# Shaping a minibinder for a DUF1492 protein

The target was a DUF1492 domain-containing protein from Bacillota.

Target sequence: METLNSYKTRPLLAERATDEAQRWSALSTTFSYILTAADMEKIQDIIKSLNEEAARCLAELEETMGKIEAADELSAQLLRLRYLKGLTWDEVADQMNYSLRQVFRLRKRAQEFLN

Starting binder: MKKLSKSVLFSIFDEVIKKYPEKLSKKQLRRIKRFLIKYRDYFLTEEALKIFYNFVFKAISNSSDKKSEEEIWKKLEDFLEKARQ

The two are predicted to dock like this:
């Protein structure tokens, strides 16, 4: 059974995979003078694999968000704004036209999808 | 996702040394190993970490003097730290 805690970790895993791919690209460019064609091929394979992993994580996250949205649209909207868009709770309140108190009440309901 | 253990790192260290018996000093090798231990969590797979170890080994081996080696270390650290806050 997939726990809602993994919902929080999937964006982080996708971010980590993307960050690693960017590091490999930067390193291979800066240090190309020591790399053979075979070395570059291995690095490109790593980059491709990392981008595929990031895409897979994001696709799984979107599937999970779709299930949450079908059950409770407001909870899904709050979760997208806070954890996918990276808004602060004040910004979430502004975006949803809620007071902070209403946001925190909805957060408590949405928490069942996170824990 | 699981962190790569130190025992996996030591296996990687041994494998690369056997393949590339190049003349790096014991001090240089120790620094490379400590660097990889420090940044092991920046890599999602054992295979990527093995390739990164070979890369660092080659980069340090290609330095002509202490000053150029320190510039390489700074570039490696900057790239790893800059990509992650």
């Amino acid at each position: 059974m997939e726990t809602l805690n993994s919902y929080k970790t999937r964006p982080l895993l996708a971010e980590r995979a993307t960050d690693e791919a960017q590091r490999w690209s930067a390193l291979s460019t800066t240090f190309s003078y020591i790399l053979t064609a075979a070395d570059m091929e291995k690095i490109q394979d790593i980059i491709k694999s990392l981008n595929e992993e990031a895409a897979r994580c994001l696709a799984e996250l979107e599937e999970t968000m779709g299930k949450i949205e079908a059950a409770d649209e407001l909870s899904a909207q709050l979760l997208r704004l806070r954890y996918l868009k990276g808004l602060t709770w004040d910004e979430v309140a502004d975006q949803m036209n809620y007071s902070l108190r209403q946001v925190f009440r909805l957060r408590k309901r949405a928490q069942e999808f996170l824990n | 996702m699981k962190k790569l253990s130190k025992s996996v790192l030591f296996s990687i260290f041994d494998e690369v040394i056997k393949k590339y018996p190049e003349k790096l000093s014991k001090k240089q090798l120790r620094r490379i190993k400590r660097f990889l231990i420090k940044y092991r969590d920046y890599f999602l797979t054992e295979e990527a970490l093995k390739i990164f170890y070979n890369f660092v080994f080659k980069a340090i081996s290609n330095s002509s003097d202490k000053k150029s080696e320190e510039e390489i270390w700074k570039k490696l650290e900057d790239f790893l730290e800059k990509a992650r806050q």

Every structure and binding effect described here was predicted by computation rather than measured.

## Helices 3 and 4 and the loop at position 44

The first mutant changed the binder's methionine 1 to leucine, phenylalanine 55 to glutamine and lysine 58 to arginine. It was predicted to bind far less tightly than the starting design. Phe55, on helix 3, had rested against the target's Leu27, Phe31, Ile34 and Leu35, while Lys58 paired with target Asp39. The mutant could not be placed reliably, but polar glutamine plausibly suited that greasy patch poorly.

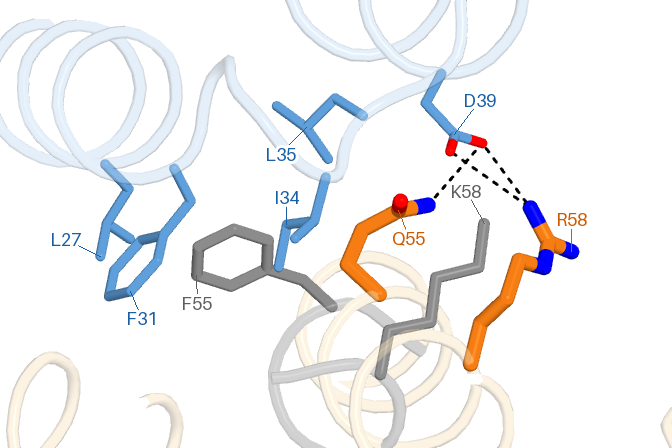
Phenylalanine 55 to glutamine and lysine 58 to arginine, with old side chains gray, new ones orange, and target residues including Phe31 and Asp39 blue. The close-ups each come from a single predicted structure, whose polar contacts are dashed; a bond that most other predictions lack is treated as absent in the text.

What lysine 75 to glutamine, alanine 83 to leucine and arginine 84 to glutamate produced was weaker predicted binding. On helix 4, positions 75 and 83 still touched target Phe31 and Arg23 respectively, and the binder's new Glu84 grazed that arginine. These contacts did not explain the loss.

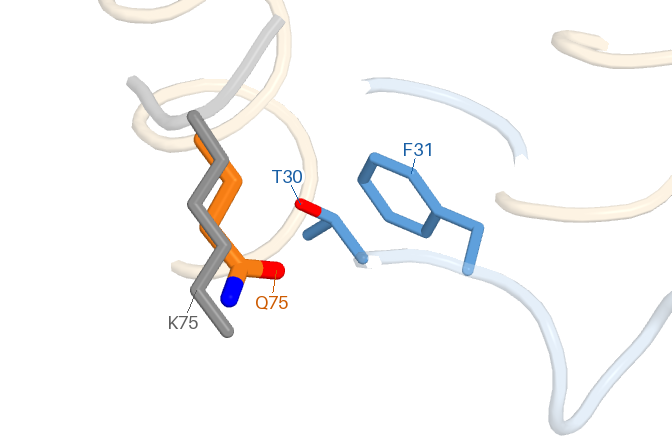
Lysine 75 to glutamine beside target Thr30 and Phe31.

Under alanine 59 to glycine, isoleucine 72 to leucine and lysine 75 to methionine, computed affinity fell sharply. The binder's Ile72 and Lys75 had both leaned on target Phe31, and no dependable model showed what replaced those contacts. Glycine tends to destabilize helices, so it may have loosened helix 3.

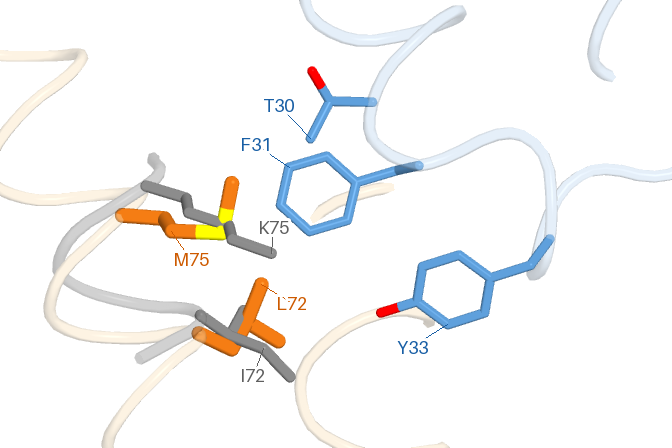
Lysine 75 to methionine and isoleucine 72 to leucine, overlaid on the earlier design's pose near target Thr30, Phe31 and Tyr33.

Changing aspartate 41 to histidine, leucine 44 to tyrosine and lysine 58 to glutamine was expected to make binding much weaker. In the loop before helix 3, Leu44 had nestled against target Leu13, Arg16 and Ala17. The bulkier tyrosine kept Ala17 but traded the others for target Leu50 and Glu53. Gln58 hydrogen-bonded to the backbone of target Ile34, giving up the salt bridge to Asp39. Either shift could have been costly.

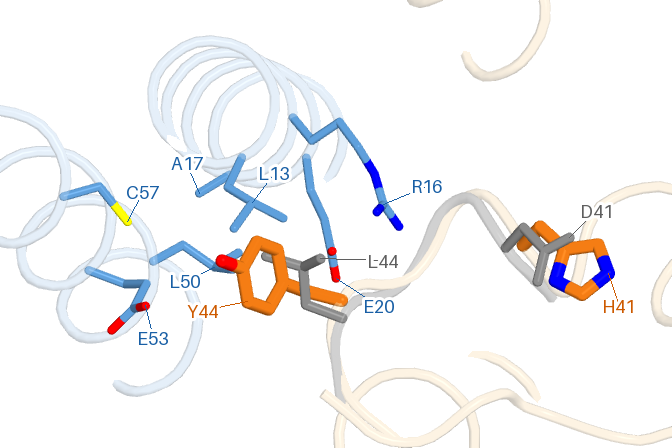
Leucine 44 to tyrosine and aspartate 41 to histidine among target Leu13, Arg16, Ala17, Leu50 and Glu53.

The mutant with phenylalanine 52 to leucine, phenylalanine 55 to leucine and alanine 59 to valine was predicted to bind about as tightly as the current lead, still the starting design, and was not kept. The smaller Leu52 held target Trp24 but lost Leu27, and Leu55 retained only target Leu35. Val59 reached target Phe31, perhaps making up some of the hydrophobic packing.

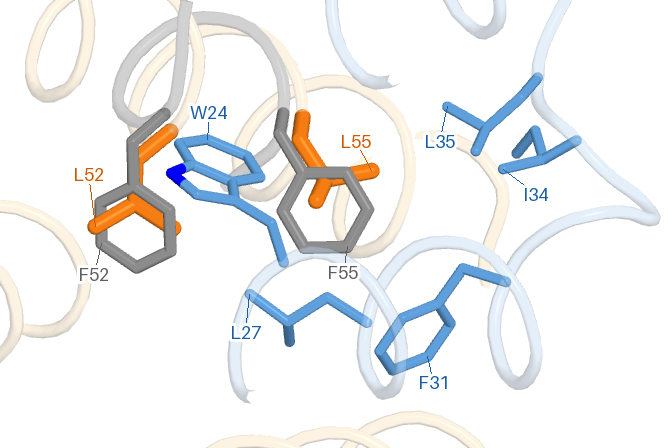
Phenylalanines 52 and 55 to leucine, facing target Trp24, Leu27, Phe31 and Leu35.

Together, aspartate 41 to valine, leucine 44 to glutamate and asparagine 62 to threonine produced far weaker modelled binding. No trustworthy arrangement of the complex emerged. Glutamate may have been hard to bury where leucine had sat, especially near the target's negatively charged Glu20, though Asn62's contact with target Ile34 was also at stake.

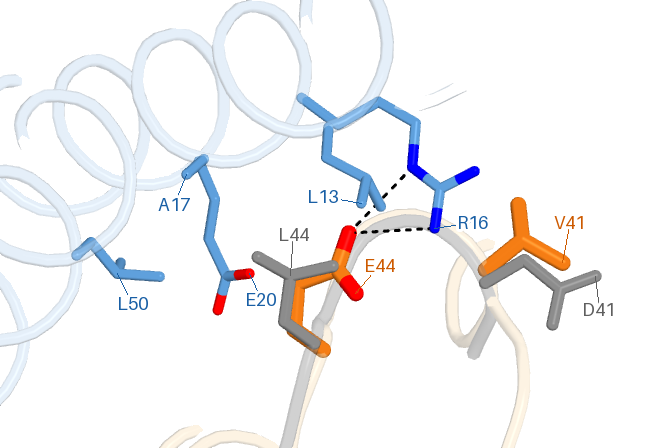
Leucine 44 to glutamate and aspartate 41 to valine near target Leu13, Arg16 and Glu20.

With leucine 44 to valine, lysine 58 to serine and lysine 75 to serine, predicted affinity dropped steeply. The binder's placement was again uncertain. Valine might have been too short to fill leucine's place, and serine could reproduce neither Lys58's salt bridge nor Lys75's long reach to target Phe31.

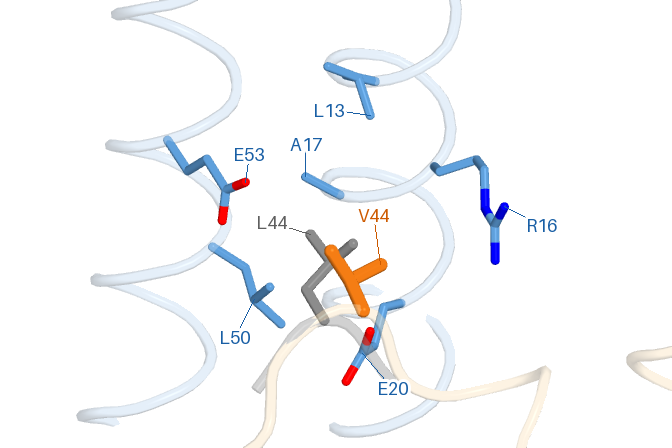
Leucine 44 to valine with target Leu13, Arg16, Ala17 and Leu50.

## Along the target helix from Arg23 to Phe31

Introducing isoleucine 51 to methionine, phenylalanine 79 to isoleucine and arginine 84 to serine was expected to tighten binding, and this mutant became the current lead. Met51 kept the contacts with target Trp24, Lys42 and Ile46, as Ile79 did with target Ala26, Leu27 and Thr30. Elsewhere, Phe55 gained target Ile43, Ala59 met target Phe31, and Leu80 replaced Tyr42 in making a backbone hydrogen bond to target Arg23. The helices may have settled more snugly, and removing a positive charge near Arg23 may have helped.

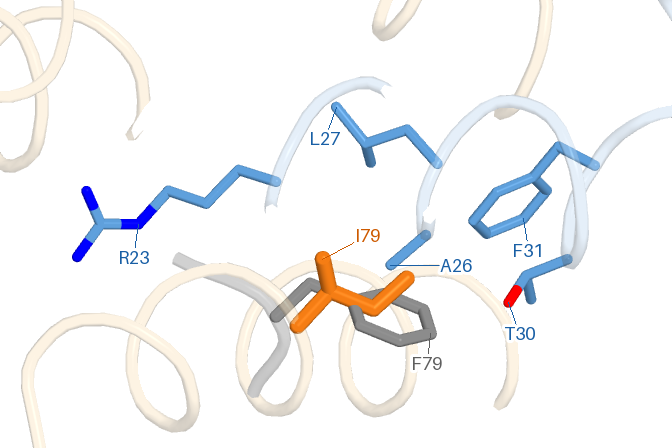
Phenylalanine 79 to isoleucine against target Ala26, Leu27 and Thr30.

Built on that design, a mutant with phenylalanine 55 to leucine, leucine 80 to methionine and alanine 83 to tyrosine was predicted to bind more tightly and took over as the current lead. Tyr83 lay against target Gln22 and Arg23, where alanine had touched only Arg23, and made the backbone hydrogen bond that position 80 now gave up. Tyr42 regained its own. Leu55 covered less than phenylalanine but held target Leu27, Phe31 and Leu35. Aromatic rings pack well along arginine, making Tyr83 a plausible contributor, although it was not tested alone.

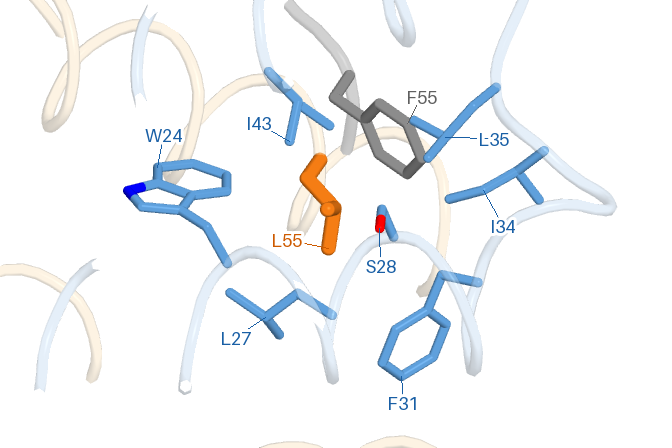
Phenylalanine 55 to leucine amid target Leu27, Phe31, Ile34, Leu35 and Ile43.

What came of aspartate 41 to tyrosine, tyrosine 42 to histidine and leucine 55 to tyrosine was weaker computed binding. Positions 41 and 42 kept their backbone hydrogen bonds. Tyr55 left target Phe31, reached Trp24 and Ile43, and hydrogen-bonded to Asp39, while the binder's Ala48 and Met51 lost contacts. The large, polar-tipped ring may have crowded its neighbours.

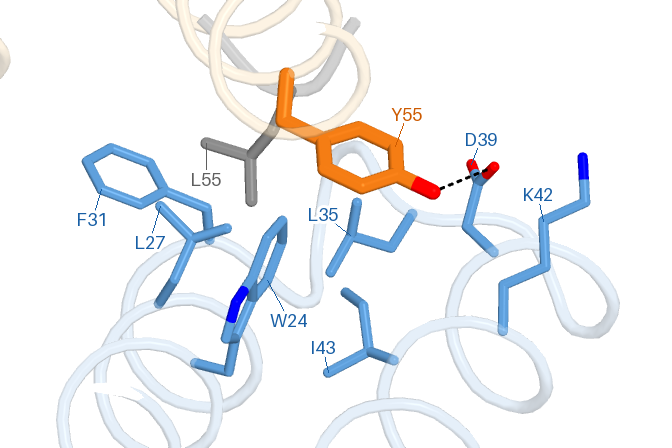
Leucine 55 to tyrosine near target Trp24, Phe31, Asp39 and Ile43.

Under asparagine 54 to leucine, isoleucine 72 to alanine and leucine 76 to isoleucine, predicted affinity held steady, and the current lead stayed. Position 54 still only skimmed target Asp39. Ala72 nearly lost touch with target Phe31 while Ile76 remained against it, suggesting that bulk at 72 was dispensable.

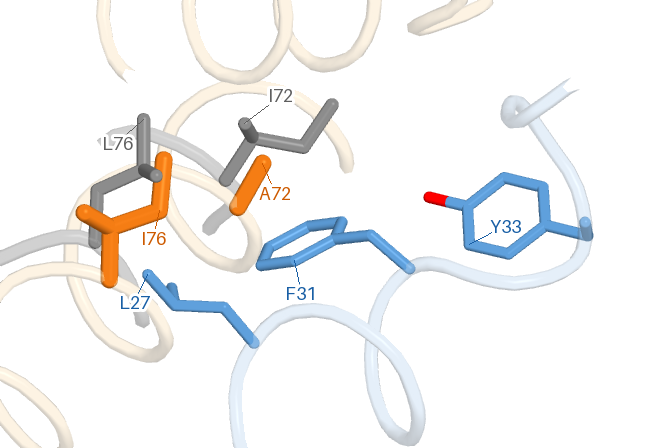
Leucine 76 to isoleucine and isoleucine 72 to alanine around target Leu27, Phe31 and Tyr33.

## Helix 2, the loop and helix 3

Mutating methionine 1 to aspartate, tyrosine 42 to glutamine and phenylalanine 52 to valine was expected to make little difference to binding, so none was carried forward. Met1 had only brushed the target. Val52 kept target Trp24 but lost Leu27. On helix 2, Gln42 preserved the backbone hydrogen bond to target Arg23 and added one through its side chain, possibly offsetting the lost packing.

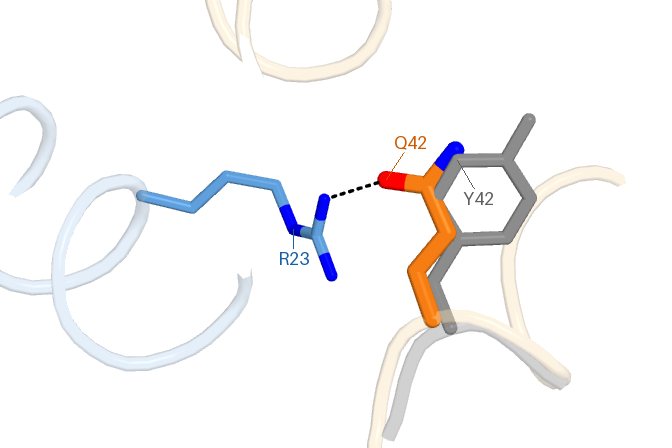
Tyrosine 42 to glutamine beside target Arg23.

The mutant carrying leucine 44 to lysine, alanine 48 to tryptophan and glutamine 85 to glutamate was predicted to bind less tightly than the current lead. Lys44 formed a salt bridge with target Glu53, and Trp48 spread from target Ile46 onto Ser49 and Leu50. However, leucine's contacts vanished, along with the backbone hydrogen bonds of binder Asp41 and Tyr42 and Phe43's contact with target Glu20. The new interactions apparently could not repay that disruption.

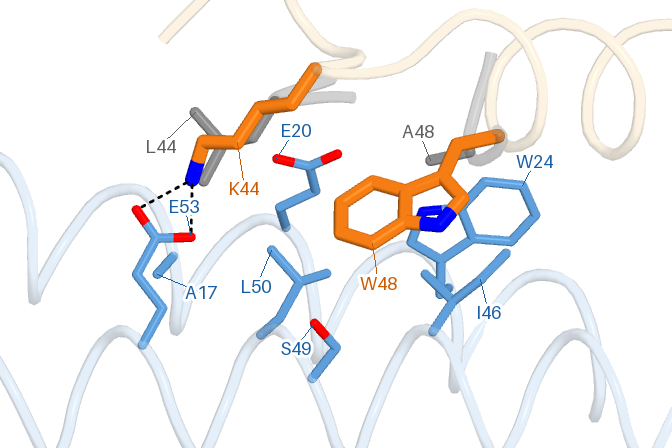
Leucine 44 to lysine and alanine 48 to tryptophan with target Ile46, Ser49, Leu50 and Glu53.

Combining leucine 55 to histidine, asparagine 62 to aspartate and isoleucine 79 to leucine produced much weaker predicted binding. The modelled complex was too uncertain to read. Leu55 had touched only hydrophobic residues and Asn62 had rested on target Ile34, so added polarity and charge were reasonable suspects.

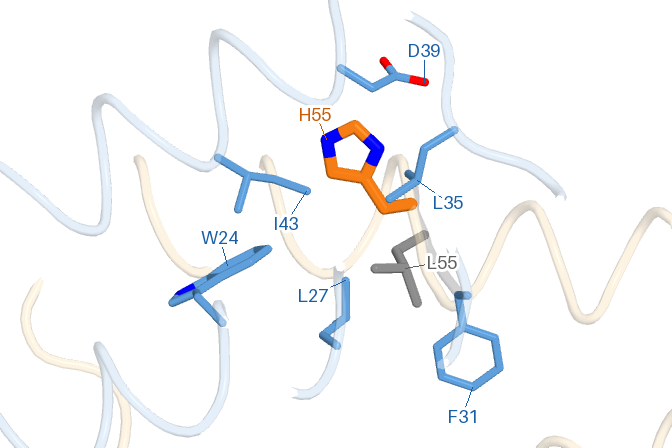
Leucine 55 to histidine facing target Leu27, Phe31 and Leu35.

With aspartate 41 to glutamine, methionine 51 to threonine and isoleucine 72 to leucine, computed affinity stayed about level, leaving the current lead in place. Gln41 kept the backbone hydrogen bond to target Arg16, which needs no particular side chain. Thr51 lost target Asp39 and Ile43 but held Trp24, Lys42 and Ile46, seemingly enough here. Leu72 only grazed target Phe31 and Tyr33.

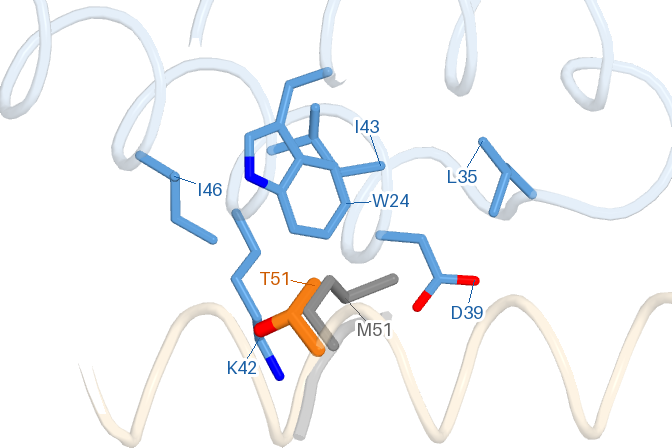
Methionine 51 to threonine among target Trp24, Asp39, Lys42, Ile43 and Ile46.

Changing methionine 51 to leucine, isoleucine 79 to phenylalanine and tyrosine 83 to alanine was expected to weaken binding. Leu51 lost target Asp39 and Ile46, and Ala83 lost target Gln22 and the backbone hydrogen bond to Arg23. Phe79 exchanged target Arg23 for Phe31. Since the mutations at 79 and 83 restored starting residues, a looser hold around Arg23 may have mattered as much as Leu51.

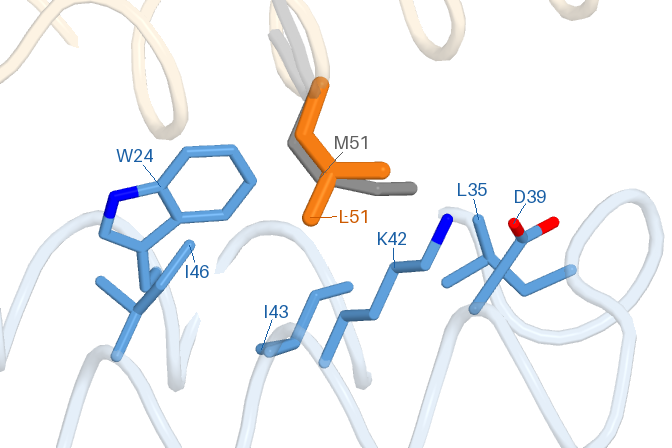
Methionine 51 to leucine near target Trp24, Lys42, Ile43 and Ile46.

## The binder residues flanking target Arg23

The mutant with tyrosine 42 to lysine, asparagine 54 to glutamate and tyrosine 83 to phenylalanine was predicted to bind about as tightly as the current lead and was set aside. Phe83 reproduced tyrosine's contacts with target Gln22 and Arg23, suggesting the hydroxyl was unnecessary. The binder's Lys42 likewise kept hold of target Arg23. Glu54 brought a like charge near target Asp39 with no evident net cost.

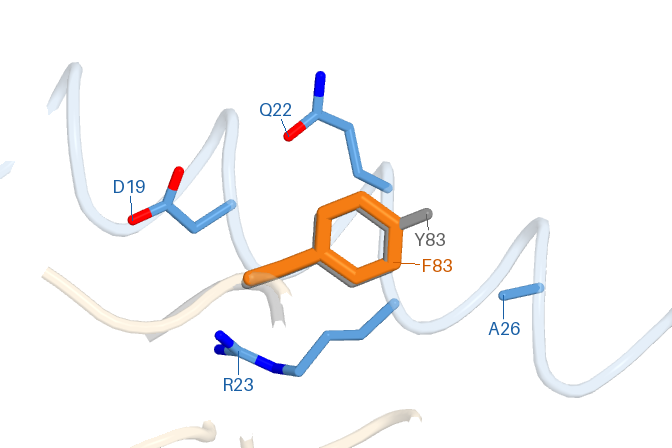
Tyrosine 83 to phenylalanine against target Gln22 and Arg23.

What lysine 2 to glutamine, tyrosine 42 to threonine and isoleucine 72 to valine produced was essentially unaltered predicted binding, so the current lead stood. Position 2 made no lasting contact either way, and Val72 still met target Phe31. Thr42 stopped packing against target Arg23 but kept the backbone hydrogen bond, implying that this side chain mattered little.

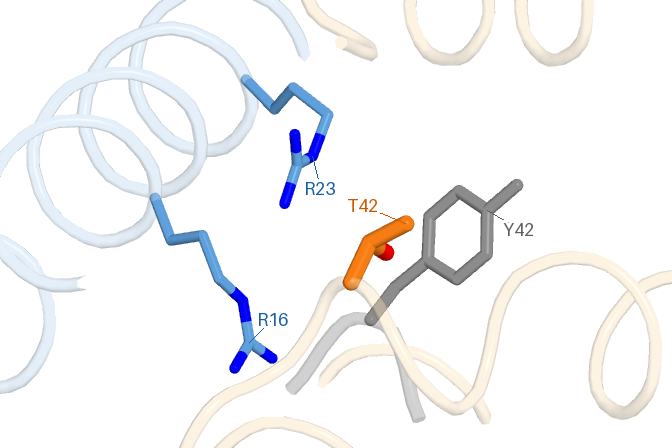
Tyrosine 42 to threonine near target Arg16 and Arg23.

## The whole interface

The best design overall carried isoleucine 51 to methionine, phenylalanine 55 to leucine, phenylalanine 79 to isoleucine, leucine 80 to methionine, alanine 83 to tyrosine and arginine 84 to serine. It was predicted to bind far better than the starting design, with a confidently modelled interface.

Final binder: MKKLSKSVLFSIFDEVIKKYPEKLSKKQLRRIKRFLIKYRDYFLTEEALKMFYNLVFKAISNSSDKKSEEEIWKKLEDIMEKYSQ

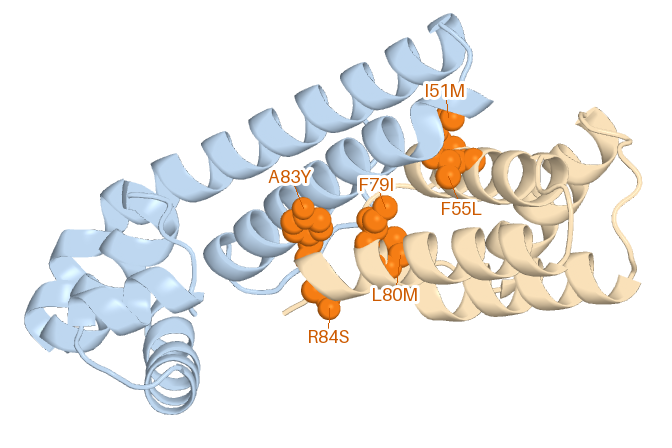
The final complex, with the target pale blue, the binder pale orange and side chains that differ from the start as orange spheres.

The predictions favored a binder that covered the target's Trp24, Leu27, Phe31, Leu35 and Ile46 with hydrophobic side chains. On the binder, that meant leucine or phenylalanine at 55 and methionine at 51, though threonine was tolerated there. They also favored leucine at 44, against target Leu13, Arg16, Ala17 and Leu50, and isoleucine at 79 with an aromatic ring at 83, beside target Arg23. Binder positions 41 and 42 hydrogen-bonded through the backbone and accepted varied side chains, while 52 and 72 tolerated smaller hydrophobic ones.

The predictions argued against replacing the binder's Leu44 or putting polar groups at 55, even when a new salt bridge or hydrogen bond appeared. Lys58, paired with target Asp39, and Asn62, against target Ile34, also looked worth keeping, although they only ever changed alongside 44 or 55. Because every mutant combined several mutations, each of these preferences remains an inference.